Researcher: The target is an SMI1-KNR4 cell-wall protein: MSQEKILSMIQQYGNNRSFTGPVDDSRIKQIENMLEVTLPDDYKWFVRNFGHGGIAGVEILGIAKTEIPTCVKSTQTYREEGLPHSLVVIENCDEWVYCLDTSKLVNGECPVIDWDFLGNAGIQTYKNFYEFLSDRFSDAVENLYDDETNGSYDYL

The starting binder is a nanobody: QVQLQESGGGLVQPGGSLRLSCAASGFTISRSSMSWVRQAPGEGREWVSSIRGRRGRKYYADSVKGRFTIARDNVKNTLYLLMDSLKSDDTAVYYCARADLKELTASWGQGTQVTVSS

Computed backbone of the complex, before any changes:
Amino acid sequence: MSQEKILSMIQQYGNNRSFTGPVDDSRIKQIENMLEVTLPDDYKWFVRNFGHGGIAGVEILGIAKTEIPTCVKSTQTYREEGLPHSLVVIENCDEWVYCLDTSKLVNGECPVIDWDFLGNAGIQTYKNFYEFLSDRFSDAVENLYDDETNGSYDYL
Amino acid sequence: QVQLQESGGGLVQPGGSLRLSCAASGFTISRSSMSWVRQAPGEGREWVSSIRGRRGRKYYADSVKGRFTIARDNVKNTLYLLMDSLKSDDTAVYYCARADLKELTASWGQGTQVTVSS
Repeated sequence: MSQEKILSMIQQYGNNRSFTGPVDDSRIKQIENMLEVTLPDDYKWFVRNFGHGGIAGVEILGIAKTEIPTCVKSTQTYREEGLPHSLVVIENCDEWVYCLDTSKLVNGECPVIDWDFLGNAGIQTYKNFYEFLSDRFSDAVENLYDDETNGSYDYL
Repeated sequence: QVQLQESGGGLVQPGGSLRLSCAASGFTISRSSMSWVRQAPGEGREWVSSIRGRRGRKYYADSVKGRFTIARDNVKNTLYLLMDSLKSDDTAVYYCARADLKELTASWGQGTQVTVSS
């Protein structure tokens, strides 16, 4: 269900530059070893098939062409700034990051939550990576059309 | 250089209302995510509300949901917190804040005192 929606959006809005491409399971194991976590199955599916990337301006961290996986580099950077050890950074939104919460891994599934330097965590919570990615891609695609409007206001 | 300045706090009776303002400079509030955070005496900081992104999605802590409203005025570059049905538990210093994860910095205002007392 959510996987089908994700694939449909990638097919409709993606191109040959949207993602770095498939990777071997050994590279996915590298993430788990370097971060000392167990990853959820839905995120591993994404990384295995797409590596790193996204559509409509959404960029999901994973494994790109660099020696160190992009999700590892970002997670290690924010661990130095107080990120809990069980969180794995999967998207940088400038003012917050989205993370897999591997401390709550159950049956190969864990939530996605946000985190920022203000001490906020879990303002937004998604049941799993598929739900997170489906919402992020849908939201980003809607924004492609909103950028053509002038002078919007965020009044009550 | 990012600057945030809160105003609009004061003393109010239970059930009363206040509107807090946060004047922002050094960045454009319309494409930024902003938060209100409060700190009661002797307690840690408590997240209250956030407005995120260009579309301005609004988020609230369970303790204030239905009573507080976050808003921003993109012309005045100002963030607001409209507080209704105030309770004594809402007594705190209220800060507006912005995180910048690319620069690994956070910006806070100096805070405005809200006191709910009978």

Where do they meet?

Modeller: The nanobody covers target loops bearing Asp94, Glu95, Trp96, Phe117 and Leu118, while its CDR2 loop reaches an acidic helix around Asp139. Numbering is sequential along each chain, not by an antibody scheme. All structures and effects here are computed predictions, judged at the interface, rather than measurements.

Researcher: What does Arg52Val do to the starting design?

Modeller: Arg52, in CDR2, lies against target Trp96 and Ile123, forms a salt bridge with Asp114 and hydrogen-bonds to Gln124. Predicted binding is reduced. No reliable pose emerges, but valine is probably too short to reach those partners, and its side chain cannot hydrogen-bond.

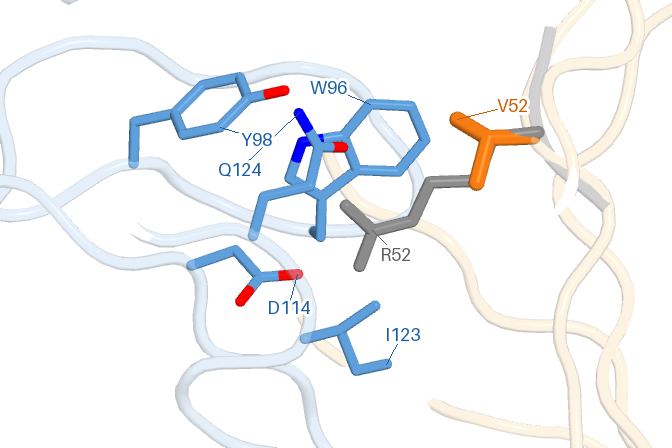
Arg52Val laid onto the earlier pose near target Trp96 and Asp114, with the old side chain gray, the new orange and target residues blue. Dashes in these pictures mark polar contacts in a single prediction; the description keeps to bonds found in a majority of the models.

Researcher: And Arg54Asn + Arg55Tyr + Tyr59Trp, all in CDR2?

Modeller: Arg54 pairs with target Asp147, Arg55 with Asp139 and Asn143, and Tyr59 rests on Ile123 while hydrogen-bonding to Gln124. The combination reduces predicted binding and leaves the placement uncertain. Removing positive charges beside an acidic surface may hurt, though no single change can be blamed.

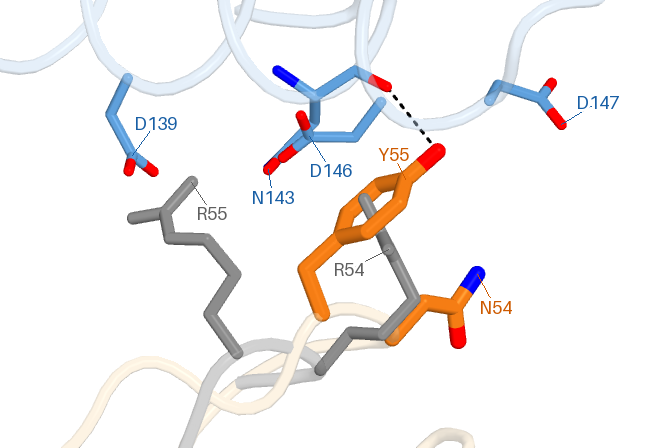
Arg54Asn and Arg55Tyr beside target Asp139, Asn143 and Asp147.

Researcher: What about Ala99Trp?

Modeller: Ala99, in CDR3, sits against target Leu118. Predicted binding is reduced, with no dependable model of the complex. There may be too little room for an indole ring.

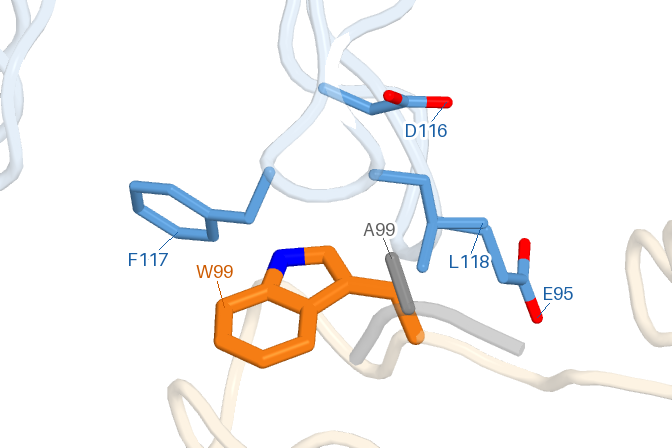
Ala99Trp near target Phe117 and Leu118.

Researcher: How does Arg55Leu + Gly56Ala + Ala106Ser fare?

Modeller: Arg55 bonds to target Asp139 and Asn143, neighbouring Gly56 grazes Asp154, and Ala106 in CDR3 brushes Phe117 and Leu118. Predicted binding is essentially unchanged, so the start remains the working design. Leu55 loses the polar bonds but still meets Asn143, Ala56 settles against Asp154, and Ser106 stays peripheral. Either that salt bridge matters little or the new packing offsets it.

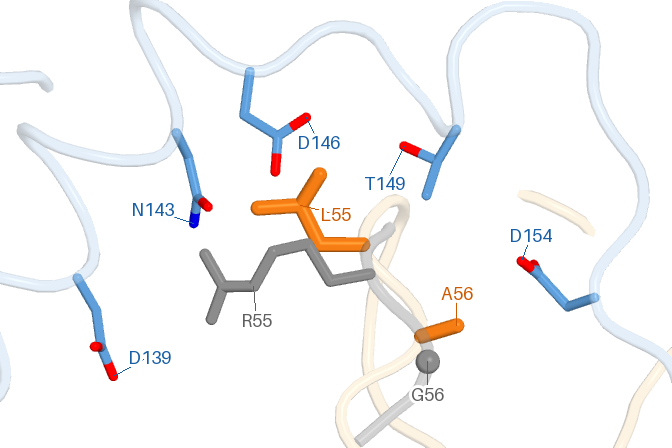
Arg55Leu and Gly56Ala with target Asp139, Asn143 and Asp154.

Researcher: And Ala97Trp?

Modeller: Ala97, at the base of CDR3, also touches target Leu118. This change reduces predicted binding. The pose is unresolved, but crowding is plausible when a large ring replaces a methyl group already in contact.

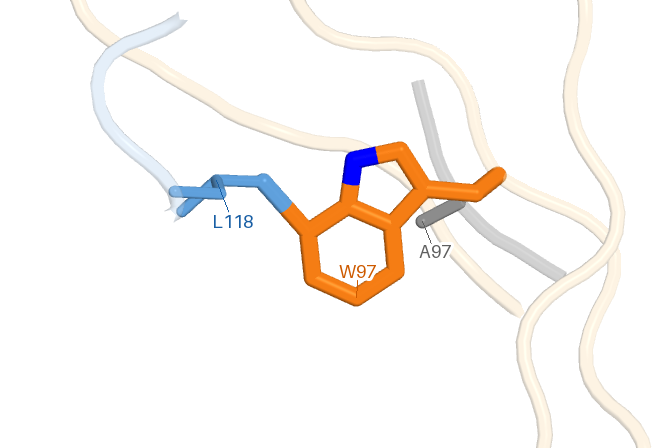
Ala97Trp beside target Leu118.

Researcher: What happens with Arg52Asn?

Modeller: Arg52 spans target Trp96, Asp114, Ile123 and Gln124. With asparagine, predicted binding is reduced and no trustworthy pose appears. Valine and asparagine differ in polarity but are both short, which suggests that reach matters.

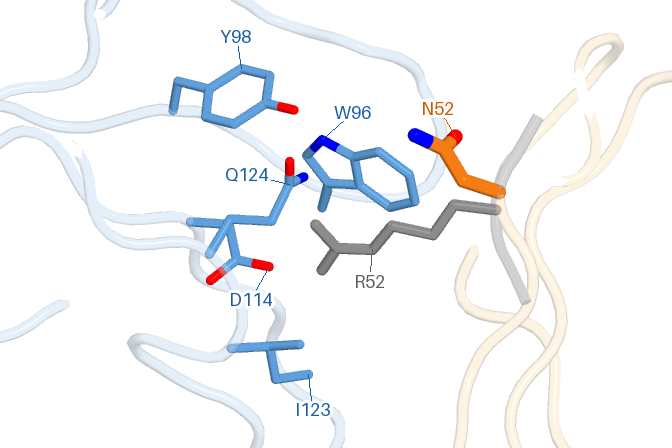
Arg52Asn among target Trp96, Asp114, Ile123 and Gln124.

Researcher: And Tyr59Trp + Leu104His?

Modeller: Tyr59 contacts target Ile123 and Gln124, while Leu104 in CDR3 nestles against Tyr78, Glu81 and Phe117. The pair reduces predicted binding, and the new contacts are uncertain. Histidine may be too polar for that largely aromatic patch, or tryptophan too bulky at 59.

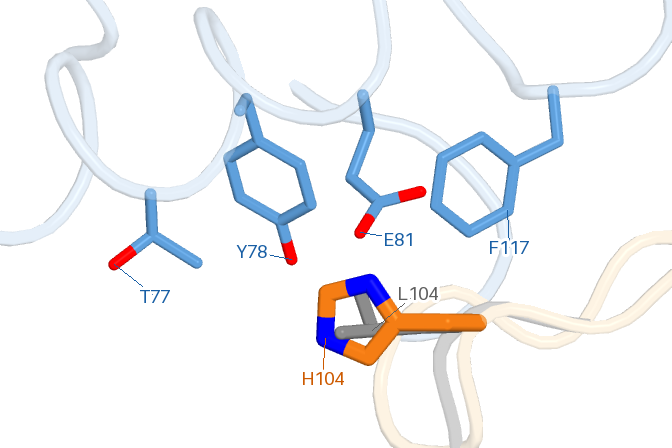
Leu104His near target Tyr78, Glu81 and Phe117.

Researcher: What does Arg98Ile do?

Modeller: Arg98, in CDR3, only skims target Glu95 and Leu118. Predicted binding stays about the same. Isoleucine just reaches Glu95, and binder Leu101 gains contact with target Asp116, without evident benefit. The change is not kept.

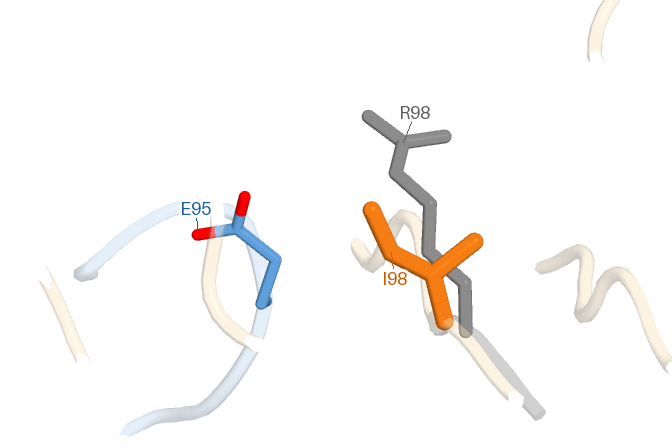
Arg98Ile beside target Glu95.

Researcher: How about Leu101Met + Ala106Val?

Modeller: Leu101, in CDR3, sits among target Tyr78, Asp94, Glu95, Trp96 and Phe117, its backbone hydrogen-bonding to Tyr78 and Asp94. Ala106 hardly reaches Phe117 and Leu118. Predicted binding is improved, and this becomes the working design. Met101 keeps those contacts and adds target Val97, Trp115 and Asp116, while Val106 presses against Phe117 and Leu118. Binder Arg52 slips off Ile123. The longer, flexible methionine and the larger valine probably fill space better, though their contributions cannot be separated.

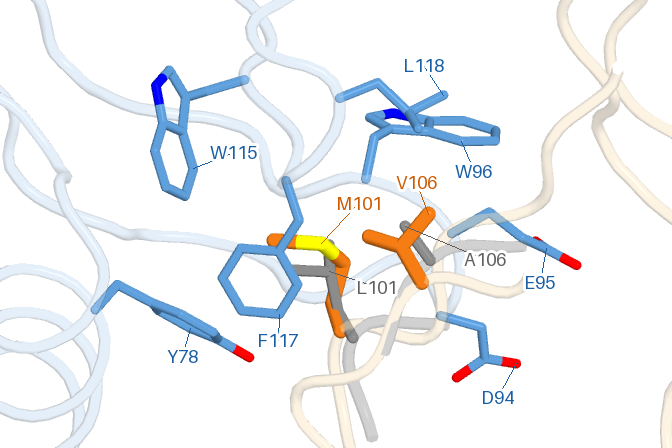
Leu101Met and Ala106Val with target Tyr78, Trp96, Trp115, Phe117 and Leu118.

Researcher: From there, what about Arg54Ser?

Modeller: In this working design, Arg54 has no stable target partner. Predicted binding is effectively unchanged. Serine only grazes target Asn143, so little seems lost or gained, and arginine stays.

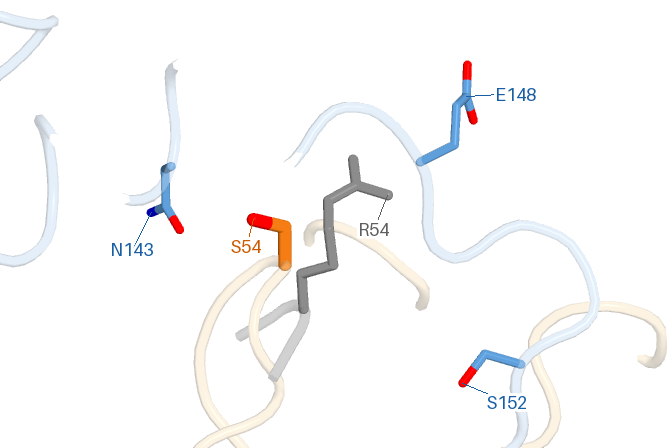
Arg54Ser near target Asn143, Glu148 and Ser152.

Researcher: And Asp100Ser + Met101Leu?

Modeller: Asp100 lightly touches target Asp94 and Phe117, and Met101 fills the pocket reaching Trp115. Together the changes reduce predicted binding. Ser100 remains marginal, while Leu101 loses Trp115, Asp116 and the hydrogen bond to Tyr78. Binder Lys102 loses its salt bridge to Asp94, although binder Arg57 gains one to Asp139. Poorer pocket filling is a likely contributor.

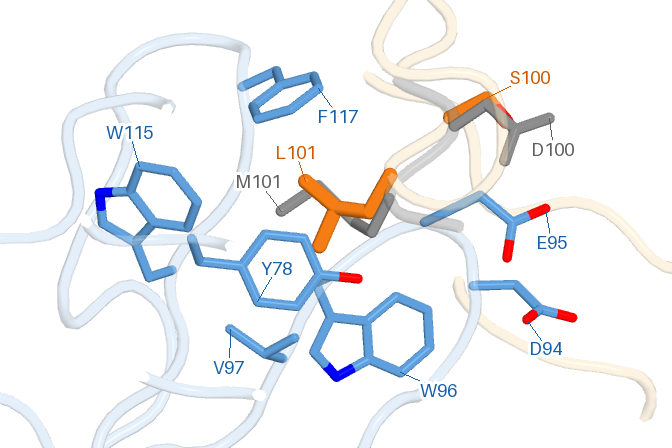
Asp100Ser and Met101Leu with target Tyr78, Asp94, Trp115 and Phe117.

Researcher: What comes of Met101Tyr + Thr105Leu?

Modeller: Met101 lies among target Tyr78, Trp96 and Trp115, while Thr105 in CDR3 brushes Phe117. Predicted binding is greatly reduced, with no credible pose. A rigid ring may not fit where methionine bends, though Leu105 could share the blame.

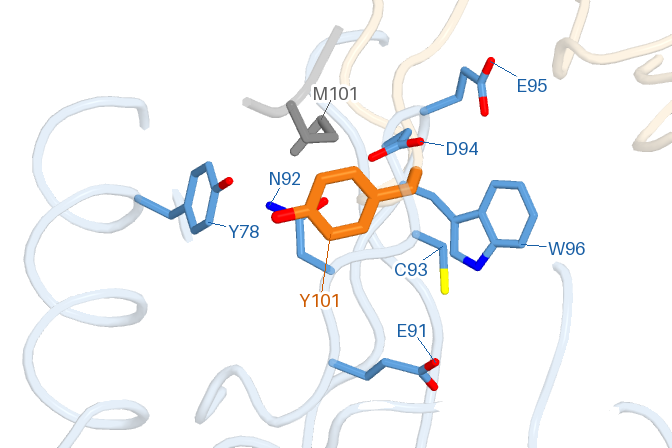
Met101Tyr laid onto the earlier pose near target Tyr78, Asp94 and Trp96.

Researcher: And Ser32Phe + Ile51Tyr + Met101Asn?

Modeller: Ser32 in CDR1 skims target Glu95, Ile51 in CDR2 rests on Asp154, and Met101 occupies its pocket. Here predicted binding is sharply reduced, and the binder cannot be placed reliably. Short, polar asparagine probably suits the aromatic pocket poorly, but either new ring might also interfere.

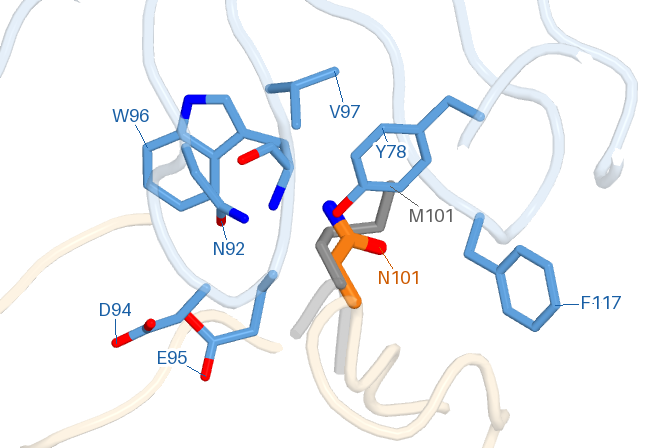
Met101Asn among target Tyr78, Trp96, Val97 and Phe117.

Researcher: What does Arg52Tyr do?

Modeller: Arg52 now lies against target Trp96 and forms a salt bridge with Asp114. The change improves predicted binding and joins the working design. Tyr52 hydrogen-bonds to Asp114 and contacts Trp96, Ile123 and Gln124. Binder Ser32 and Arg57 gain hydrogen bonds to target Glu95 and Tyr126 respectively, and binder Arg55 meets Asp139, while Tyr59 loses its bond to Gln124. Given valine and asparagine, position 52 seems to need reach, packing surface and a hydrogen-bond donor more than charge.

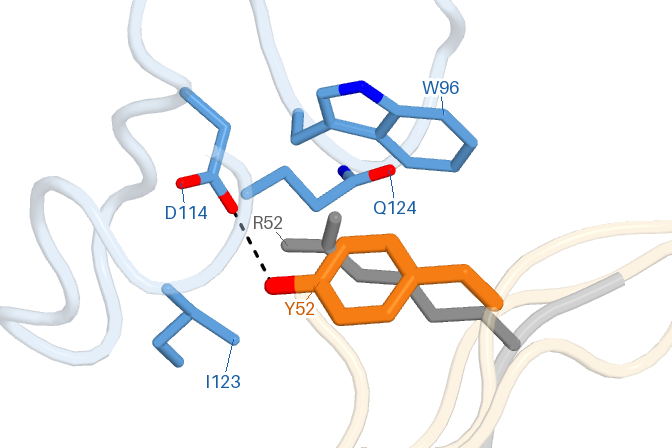
Arg52Tyr among target Trp96, Asp114, Ile123 and Gln124.

Researcher: How about Ser33Gly + Met34Leu + Asp100Asn?

Modeller: In CDR1, Ser33 rests on target Glu95 and Trp96, and Met34 has no lasting target contact. Asp100 grazes Asp94 and Phe117. Predicted binding is improved, and all three changes are carried forward. Gly33 touches less, while Leu34 and Asn100 add nothing, so local contacts do not explain it. Elsewhere, binder Arg31 gains a hydrogen bond to target Asn143, and Arg54 gains salt bridges to Asp139 and Glu142. The loops may settle differently, and shedding a negative charge may help near this acidic surface.

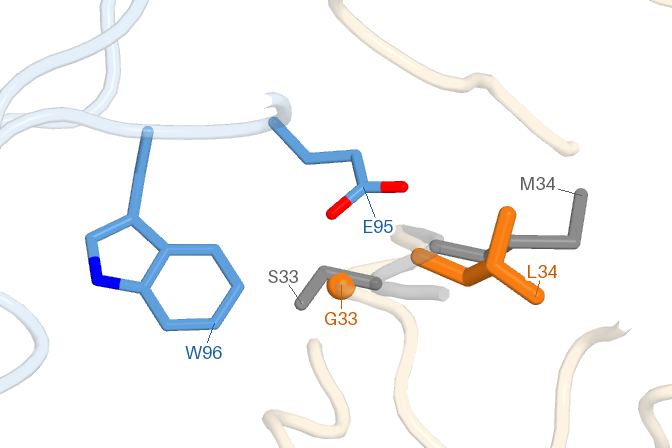
Ser33Gly and Met34Leu with target Glu95 and Trp96.

Researcher: And Arg31Tyr + Met101Leu?

Modeller: Arg31, in CDR1, hydrogen-bonds to target Asn143, and Met101 extends to Trp115 and Asp116. This design has greatly reduced predicted binding. Tyr31 finds no steady partner, Leu101 keeps the pocket contacts except Asp116, and binder Arg54 loses its bridges to Asp139 and Glu142. A loosened hold on the acidic helix may explain much of the drop, but neither change is isolated.

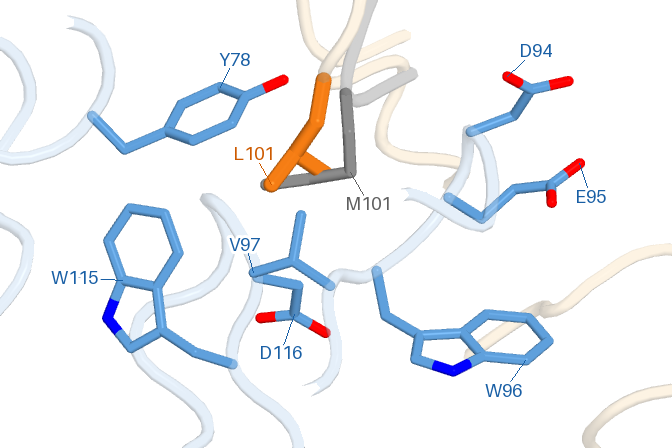
Met101Leu among target Tyr78, Trp96, Trp115 and Asp116.

Researcher: Which design is best overall?

Modeller: The working design with Ser33Gly + Met34Leu + Arg52Tyr + Asp100Asn + Leu101Met + Ala106Val. Its predicted binding is greatly improved over the start, and its interface is confidently modelled.

Its sequence is: QVQLQESGGGLVQPGGSLRLSCAASGFTISRSGLSWVRQAPGEGREWVSSIYGRRGRKYYADSVKGRFTIARDNVKNTLYLLMDSLKSDDTAVYYCARANMKELTVSWGQGTQVTVSS

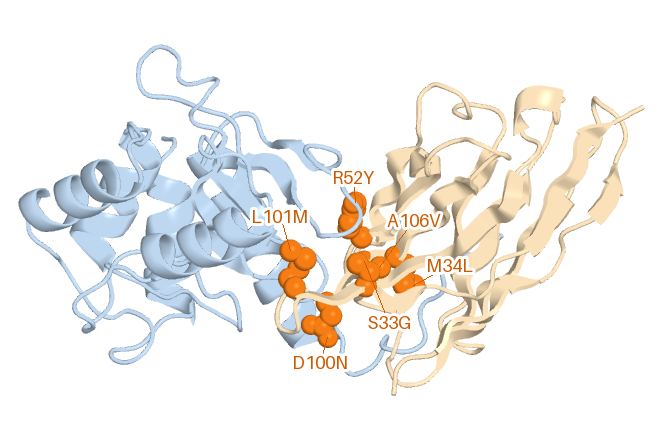
The final complex, with the target pale blue, the binder pale orange and side chains that differ from the start as orange spheres.

Researcher: What does this target want from a binder?

Modeller: The predictions favor a flexible hydrophobic side chain at binder position 101, with methionine the best fit seen, and backbone hydrogen bonds to target Tyr78 and Asp94. Nearby, binder Leu104, Val106 and framework Trp108 cover the patch formed by target Phe117 and Leu118. At 52 they favor tyrosine, which reaches both Trp96 and Asp114, while binder Trp47 and Tyr59 help cover Ile123.

Facing the acidic helix, the favored design has arginines at 31, 54, 55 and 57, although 54 and 55 are replaceable in earlier designs with little predicted effect.

The predictions argue against short side chains at 52 and tryptophan in place of the alanines at 97 and 99. They also disfavor tyrosine or asparagine at 101, tryptophan at 59 and histidine at 104, with less certainty because those appear only alongside other changes.